# Antibody design against a UBX domain-containing protein

The target was a eukaryotic UBX domain-containing protein, with this sequence: MAGQRRTFTAVVVRPDGPAEVQFSKDSDREAHVRHVMEYLAPADECQAIVLKAPGHRLTAYLPSYDSGDLKRFAPNRLMTQMYGRPVLGNAVIFDEKPEDATDVDDGEQDYHKDFTLADLSNVLDAAARR

The starting antibody Fv, with its heavy chain (HC) and light chain (LC) each numbered sequentially, was: VH: EVQLQESGPGLVKPSETLSLTCTVSGDSIENYDLNWIRQPPGRALEWMGYIDLEGTTRYSLSLRSRITISRDTSKNQYSLRLSSVTAADTAMYYCALGGVNNYAMRYWGQGTTVTVSS VL: DIVLTQSPSSLSASVGDRVTITCRASESLDHNEFDFLHWFQQKPGKAPKLLIYLASKLKSGVPSRFSGSGSGTDFTLTISSLQPEDFATYYCQQTKDFPFTFGQGTKLEIK

The predicted pose of the binder on its target:
Amino acid sequence: MAGQRRTFTAVVVRPDGPAEVQFSKDSDREAHVRHVMEYLAPADECQAIVLKAPGHRLTAYLPSYDSGDLKRFAPNRLMTQMYGRPVLGNAVIFDEKPEDATDVDDGEQDYHKDFTLADLSNVLDAAARR
Amino acid sequence: EVQLQESGPGLVKPSETLSLTCTVSGDSIENYDLNWIRQPPGRALEWMGYIDLEGTTRYSLSLRSRITISRDTSKNQYSLRLSSVTAADTAMYYCALGGVNNYAMRYWGQGTTVTVSS
Amino acid sequence: DIVLTQSPSSLSASVGDRVTITCRASESLDHNEFDFLHWFQQKPGKAPKLLIYLASKLKSGVPSRFSGSGSGTDFTLTISSLQPEDFATYYCQQTKDFPFTFGQGTKLEIK
């Protein structure tokens, strides 16, 4: 009970800026994906990309661009800068455990680290110095 | 169904400008990056260049001094101009629509043959 | 420019055979854990058709007998049970860096 939250923090990056959002540690895979898709509206499908950030394993979910009218999605300048390839619409960034960590299912407490606006700021500052 | 059709003169004289149009139906060109690809007879495919959703172009290094790609969203069309052509520019020319992020070319026109006749 | 070298340049095979075509890149095609390598099929007189994108993802509508594998600089297209309609020339293409480039092609003939 003490010392464990039932949520973890992720960052949604919209074309007009980033914000912190909370995700459940207890969601099964289907509920987790449904929650991600709410932030990606009006997308019908999503895709995953990896963002290089020393000290982090960042996975971002964004709309699939295979599914139609891309005018629904505004250009995402921050995500395009971070990824180095065009990103449209919203993205949700998760900080995942290192690849050599014990394999875990969705909803386990150790699957995701919190990723905050402060963490995002540090990642962006490190990228700018390169 | 997204469909592309290339059009333009099949015969171009050396030193003149090759000019082609790609007409897109079934969707707005504002949803795609457009590529021009050519294939000389019996040879491999060659990427020539592209134009993105915002109108930004990139060209292959070998063609950069001679190529212009443009678009007209009101006509749902793309254009290719290749100046100072020689016999080496004889090829089948394709337009192809690519994905925004991965640039995978999902939709292709049927192609149009251009012969540069000396 | 990133050079893609395909092997073999041509091959003959029978209906039902398993066919493997390779593509080697002069530098890594990885960008943040995705490989920007695509496979196309081209029949004589026809435009290329996308089969596989991002090394291993099957384009919608492409038969499941086609698969892609590999990472970094070494990639493979596999046809698990060759059909008569599969005779064609196959190209790999990279979209990791500009200019985009194609392999020289692999011609597959049905015996």

All structures and binding outcomes described here were computed rather than measured.

## CDR-H2, CDR-H3 and CDR-L1

The first design, HC L53P + Y103L, was predicted to be very harmful relative to the start. In CDR-H2, L53 had only grazed target L88, while Y103 in CDR-H3 had rested against target R85. The mutant could not be placed reliably on the target. Proline may have distorted its loop, and leucine lacks the flat ring that suits an arginine neighbour.

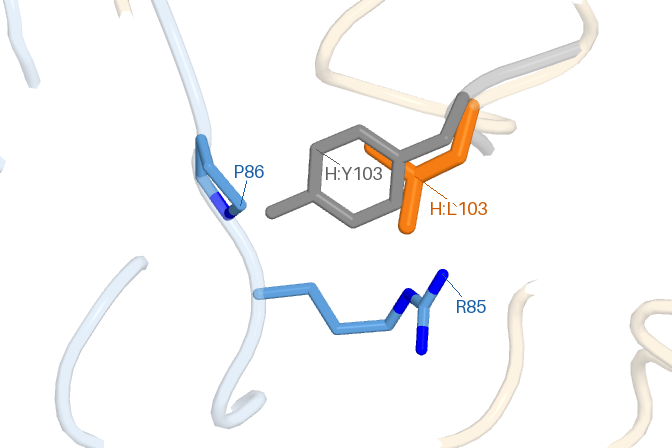
HC Y103L overlaid on the earlier pose near target R85 and P86, with the old side chain gray, the new one orange and target residues blue. Here and below, any dashes link polar atoms that lie close in one sampled model; the text follows the consensus of the predictions, so the two can differ.

HC G99T + LC F36Y was predicted to be very helpful and became the running best. In CDR-H3, the glycine had made no lasting contact, whereas threonine reached target Y65. In CDR-L1, tyrosine kept the ring against target R85 and added a hydrogen bond to target Y83. Either addition could have contributed.

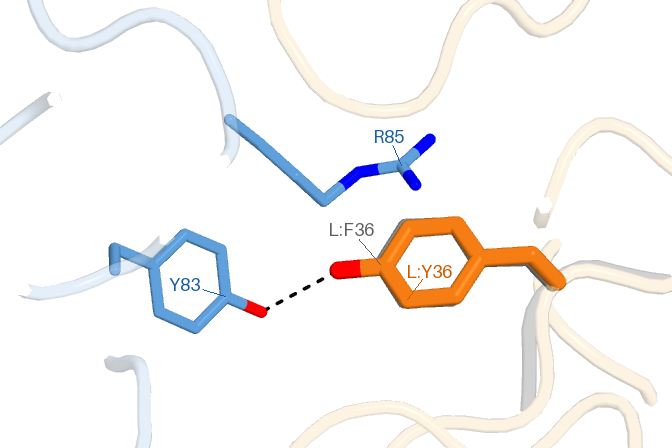
LC F36Y beside target Y83 and R85.

For HC T99N + LC F34M + LC Y36E, the prediction was strongly harmful. HC N99 only brushed target Y65 and D66. LC M34 kept the contact with target I49 and added Y83, while LC E36 traded its ring contact and hydrogen bond for a salt bridge with target R85. Elsewhere, HC N101 lost its hydrogen bonds to target R85 and P86, and HC D27 approached the like-charged target D69. The new contacts apparently could not repay these costs.

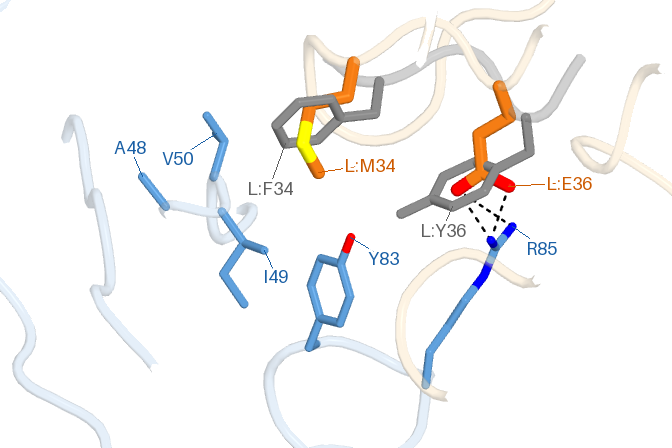
LC F34M + Y36E with target I49, V50, Y83 and R85.

## CDR-H1 and the other contact loops

HC N31M + Y103D + R106I was also predicted to be very harmful. N31 in CDR-H1 had hydrogen-bonded to the backbone of target L70, and R106 in CDR-H3 to that of target D66. Y103 had lain against target R85 and P86. No dependable pose emerged, perhaps because the new side chains could supply neither those hydrogen bonds nor the ring.

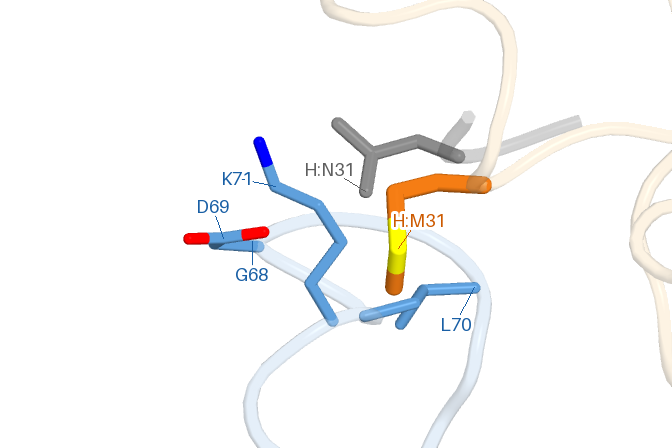
HC N31M overlaid on the earlier pose near target G68, D69, L70 and K71.

The combination HC N31S + LC Y53I was predicted to be harmless but no improvement, so the running best stayed. Serine lost contact with target D69 but preserved both the contact and the backbone hydrogen bond with target L70, suggesting that a small polar residue sufficed. The framework residue LC Y53 had only skimmed target D66, so little was lost when isoleucine made no lasting contact.

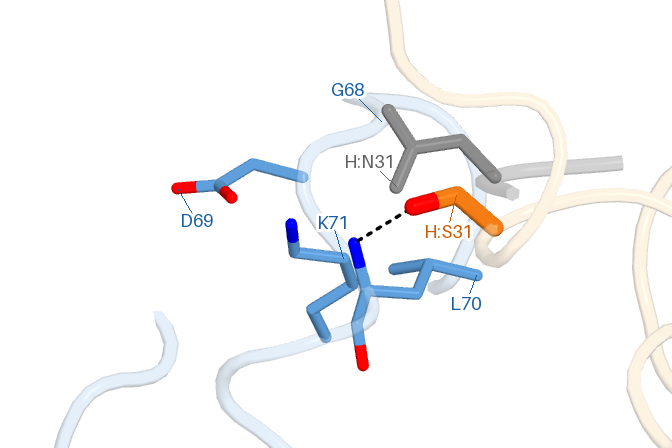
HC N31S beside target G68, D69, L70 and K71.

HC E30D + HC N101E + LC F34K was predicted to be helpful and took over as the running best. In CDR-H1, the shorter D30 retained the salt bridge with target K71. In CDR-H3, E101 gave up a hydrogen bond to the target P86 backbone but gained one to target Y83 and a salt bridge with target R85. LC K34 exchanged contact with target I49 for a hydrogen bond to target Q47, and LC Y36 gained one to target R85. An acid beside that arginine was a plausible source of the gain, though it was not tested alone.

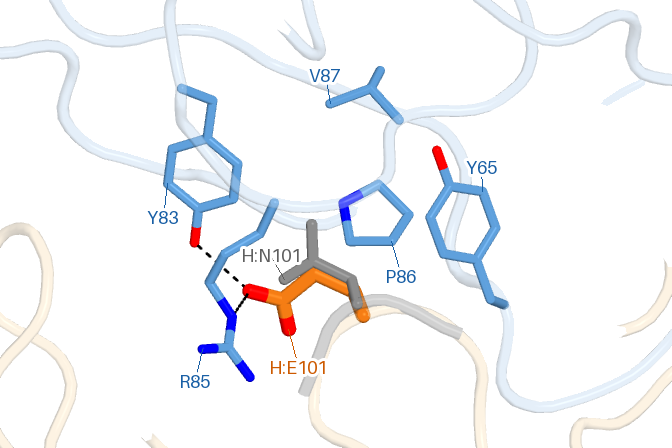
HC N101E among target Y65, Y83, R85 and P86.

With HC E54Y + HC E101Y + LC T95Y, the predicted effect was severely harmful. HC E54 and E101 had formed salt bridges with target R77 and R85, respectively, and LC T95 in CDR-L3 had hydrogen-bonded to target R85 through its backbone. The modelled complex became uncertain. The tyrosines removed complementary charges and may also have crowded the interface.

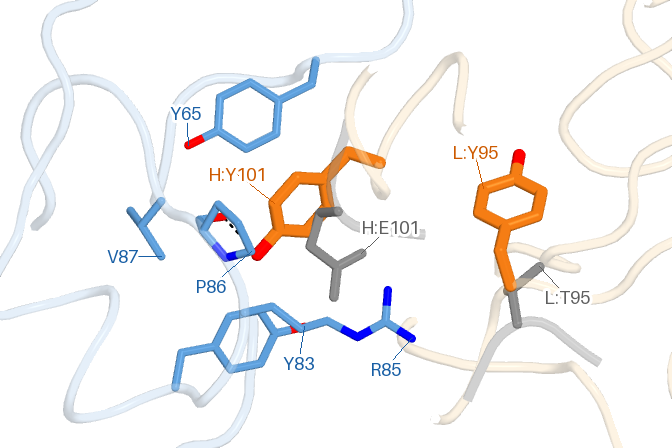
HC E101Y + LC T95Y with target Y65, Y83, R85 and P86.

HC R106L + LC T95L was predicted to be very harmful too. LC L95 kept the bond to target R85, as a backbone interaction allows, but HC L106 lost the hydrogen bond and contact with target D66. HC T99 also parted from target Y65, and LC Y36 lost its hydrogen bond to target R85. Losing the arginine may have loosened CDR-H3, although the LC mutation could share the blame.

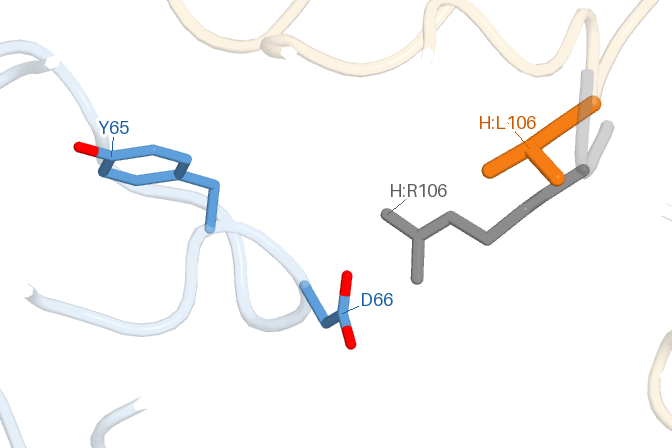
HC R106L near target Y65 and D66.

Next, HC D30H + LC Y36F was predicted to be helpful, and it became the running best. Histidine still touched target K71, without the salt bridge. The restored phenylalanine stayed against target R85 but lost the hydroxyl's hydrogen bonds, and HC E101 lay less snugly against that arginine. Meanwhile HC L53 gained contact with target L70, and HC E54 with target P75. Better seating of CDR-H2 may have outweighed the lost polar bonds, but the contacts did not fully explain the gain.

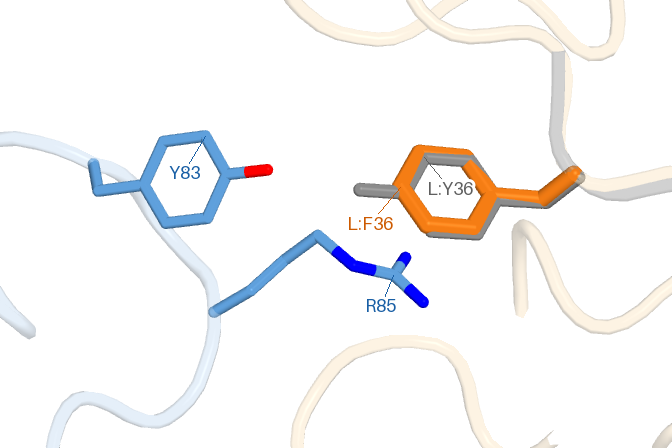
LC Y36F beside target Y83 and R85.

## CDR-H3 and its HC and LC partners

HC R106Q + LC E33F came out as very harmful in the prediction. HC R106 had held target D66, while LC E33 in CDR-L1 had touched target V50 and formed a salt bridge with target R57. Both positions lost their charge, and the antibody found no convincing placement. Glutamine can donate hydrogen bonds, but may have lacked arginine's reach.

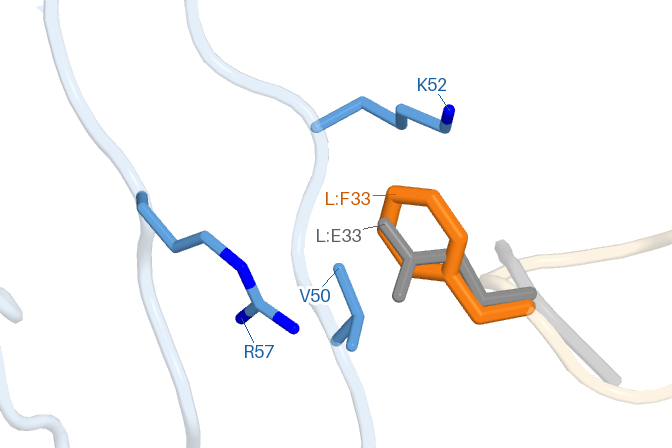
LC E33F overlaid on the earlier pose near target V50, K52 and R57.

The design HC V100I + LC K34S was predicted to be very harmful. In CDR-H3, valine had touched target Y65 and L88, whereas isoleucine left Y65 and met target L70, P86 and L88. LC K34 had by now made only faint contacts, and serine made no lasting ones. HC R106 gained a salt bridge with target D66, but HC H30 lost target K71, HC N31 lost its hydrogen bond to target L70, and HC L53 lost contact with that leucine. One extra carbon may have displaced the neighbouring loops.

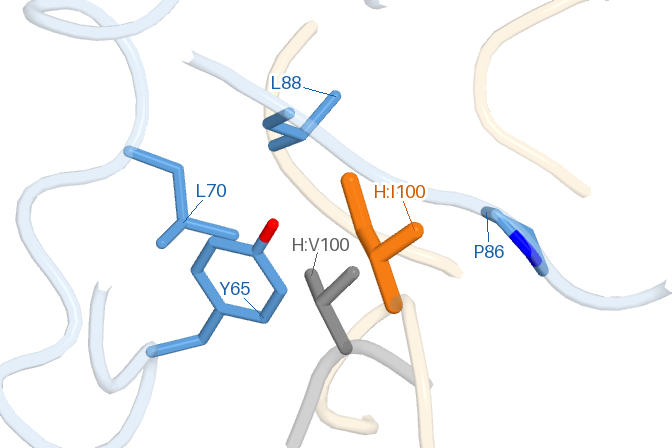
HC V100I among target Y65, L70, P86 and L88.

HC L53N + Y103F was likewise predicted to be very harmful, leaving no trustworthy pose. L53 had made a hydrophobic contact with target L70, for which asparagine is poorly suited. Phenylalanine kept the ring that had lain against target R85 and P86, so either the missing hydroxyl mattered or the damage came mainly from L53N.

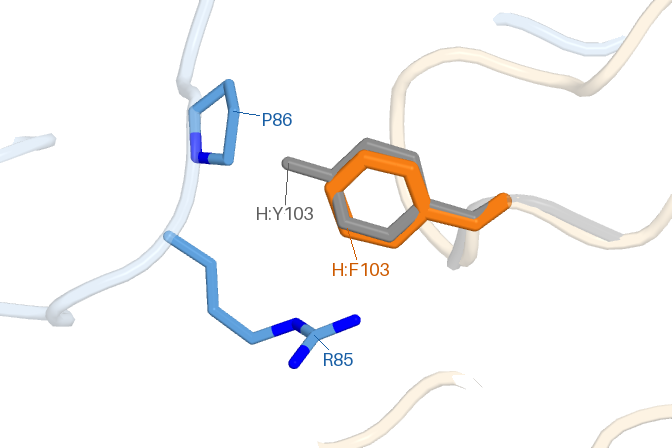
HC Y103F overlaid on the earlier pose near target R85 and P86.

For HC R106M + LC E33R, the prediction was harmful, though less drastically so. HC M106 lost hold of target D66. LC R33 still touched target V50 but could not form the salt bridge with target R57. Since even this charge reversal left a defined complex, lost charge alone probably did not explain the larger setback with HC R106Q + LC E33F.

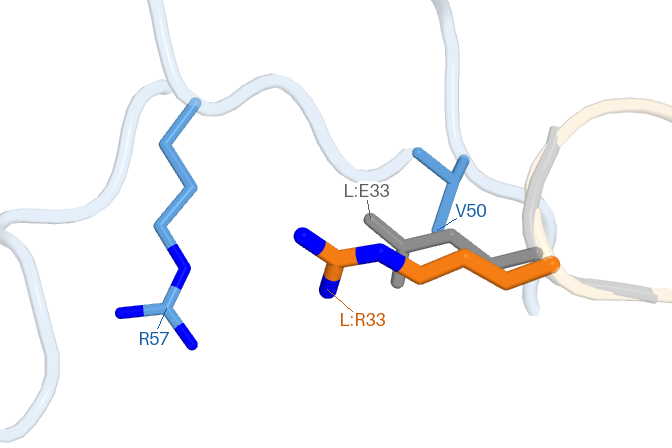
LC E33R beside target V50 and R57.

HC N31M + V100F was predicted to be severely harmful, and its binding arrangement was unresolved. N31 had hydrogen-bonded to the backbone of target G68 and L70, which methionine's side chain could not reproduce. V100 had fitted against target Y65 and L88, and the earlier isoleucine design hinted that there was little room for a ring.

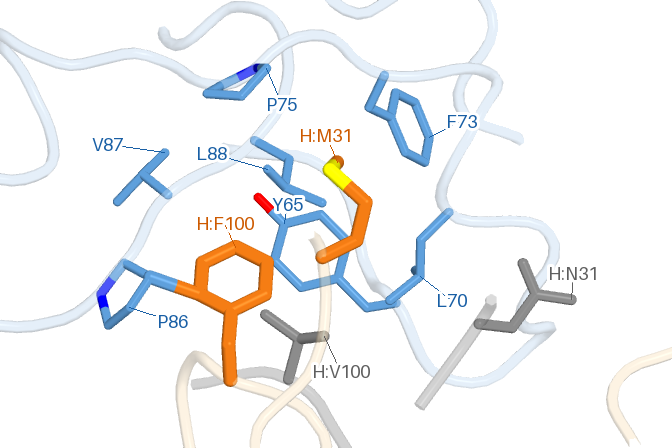
HC V100F + N31M with target Y65, L70, P86 and L88.

## CDR-L1 and neighbouring loops

Combining HC R106L + LC N32I + LC K96Y was predicted to be very harmful. In CDR-L1, N32 had hydrogen-bonded to the backbone of target V50 while touching V50, K52 and Y83. In CDR-L3, K96 had bonded to target R85 through its own backbone. The model gave no clear placement. Isoleucine could not supply the bond to target V50, and the repeated loss of HC R106 from target D66 may have compounded this.

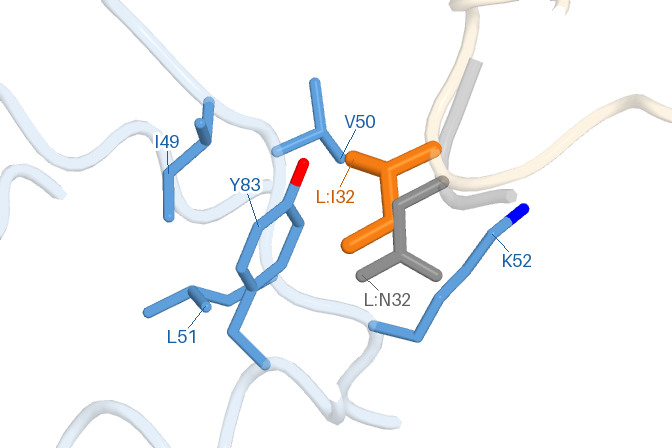
LC N32I overlaid on the earlier pose near target V50, K52 and Y83.

LC E33Y + F36L also received a strongly harmful prediction, with no reliable complex. Tyrosine removed the charge that had paired with target R57 and added bulk near target V50. Leucine removed the ring that had rested against target R85. Either change could have unsettled CDR-L1.

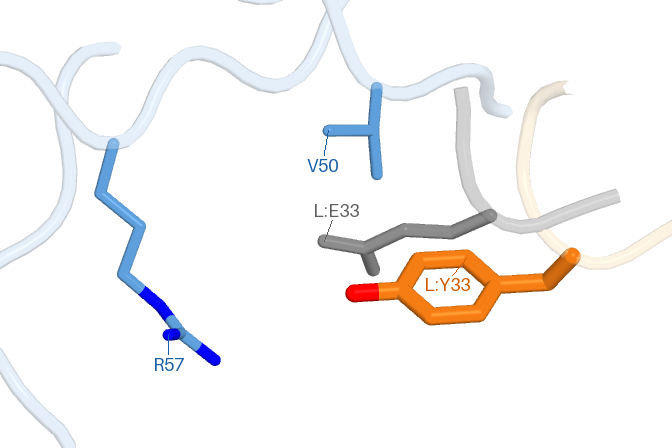
LC E33Y near target V50 and R57.

LC H31L + F36D was predicted to be very harmful, and its pose remained uncertain. H31 had hydrogen-bonded to the backbone of target Y83 and touched both Y83 and R85, with F36 also against R85. As with the earlier glutamate at LC 36, an acid might have attracted that arginine, but apparently could not make up for the missing rings and hydrogen bond.

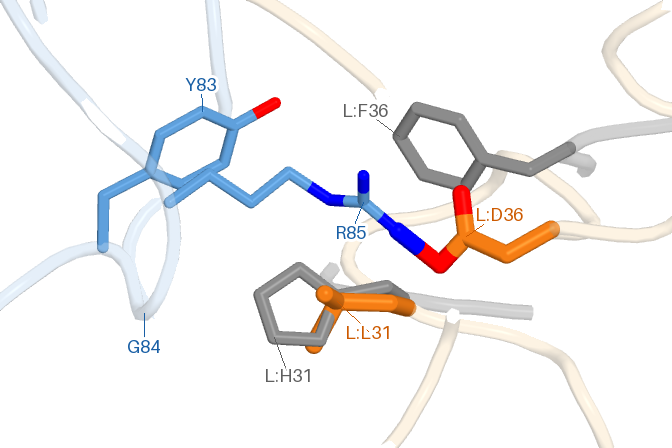
LC H31L + F36D with target Y83, G84 and R85.

## The whole interface

The best design overall was the one completed by HC D30H + LC Y36F. It differed from the start by HC E30H + HC G99T + HC N101E + LC F34K, had a confidently modelled interface and was predicted to bind far better.

Its sequence was: VH: EVQLQESGPGLVKPSETLSLTCTVSGDSIHNYDLNWIRQPPGRALEWMGYIDLEGTTRYSLSLRSRITISRDTSKNQYSLRLSSVTAADTAMYYCALGTVENYAMRYWGQGTTVTVSS VL: DIVLTQSPSSLSASVGDRVTITCRASESLDHNEKDFLHWFQQKPGKAPKLLIYLASKLKSGVPSRFSGSGSGTDFTLTISSLQPEDFATYYCQQTKDFPFTFGQGTKLEIK

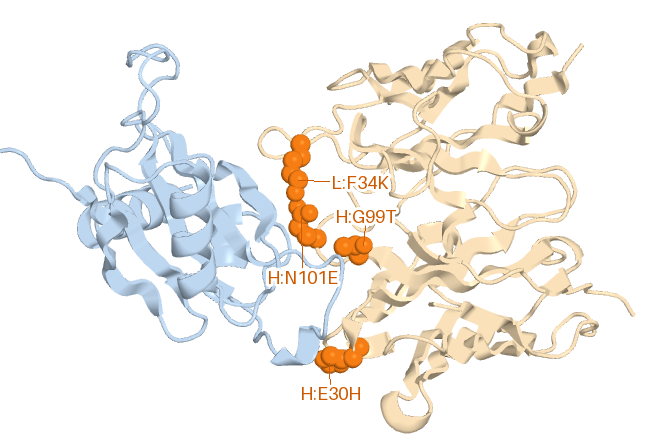
The final complex, with the target pale blue, the antibody pale orange and side chains that differ from the start as orange spheres.

Because mutations always came in combinations, preferences at single positions remained inferences. The predictions favored a binder that surrounded target Y83 and R85 with an acid at HC 101, rings at HC 103, LC 31 and LC 36, and backbone hydrogen bonds from LC 95 and 96. The hydroxyl at LC 36 appeared dispensable. Against target Y65, they favored compact side chains, with threonine at HC 99 and valine at HC 100.

Around this centre, the predictions favored arginine at HC 106 for target D66, and glutamates at HC 54 and LC 33 for target R77 and R57. Exposed target backbone suited small polar residues: asparagine or serine at HC 31 for L70, and asparagine at LC 32 for V50. Leucine at HC 53 supplied hydrophobic contact with target L70, while HC 30 did not appear to need a salt bridge with target K71.

The predictions argued against enlarging HC 100, replacing HC R106 or Y103, removing the rings around target R85, and exchanging these polar contacts for hydrophobic bulk.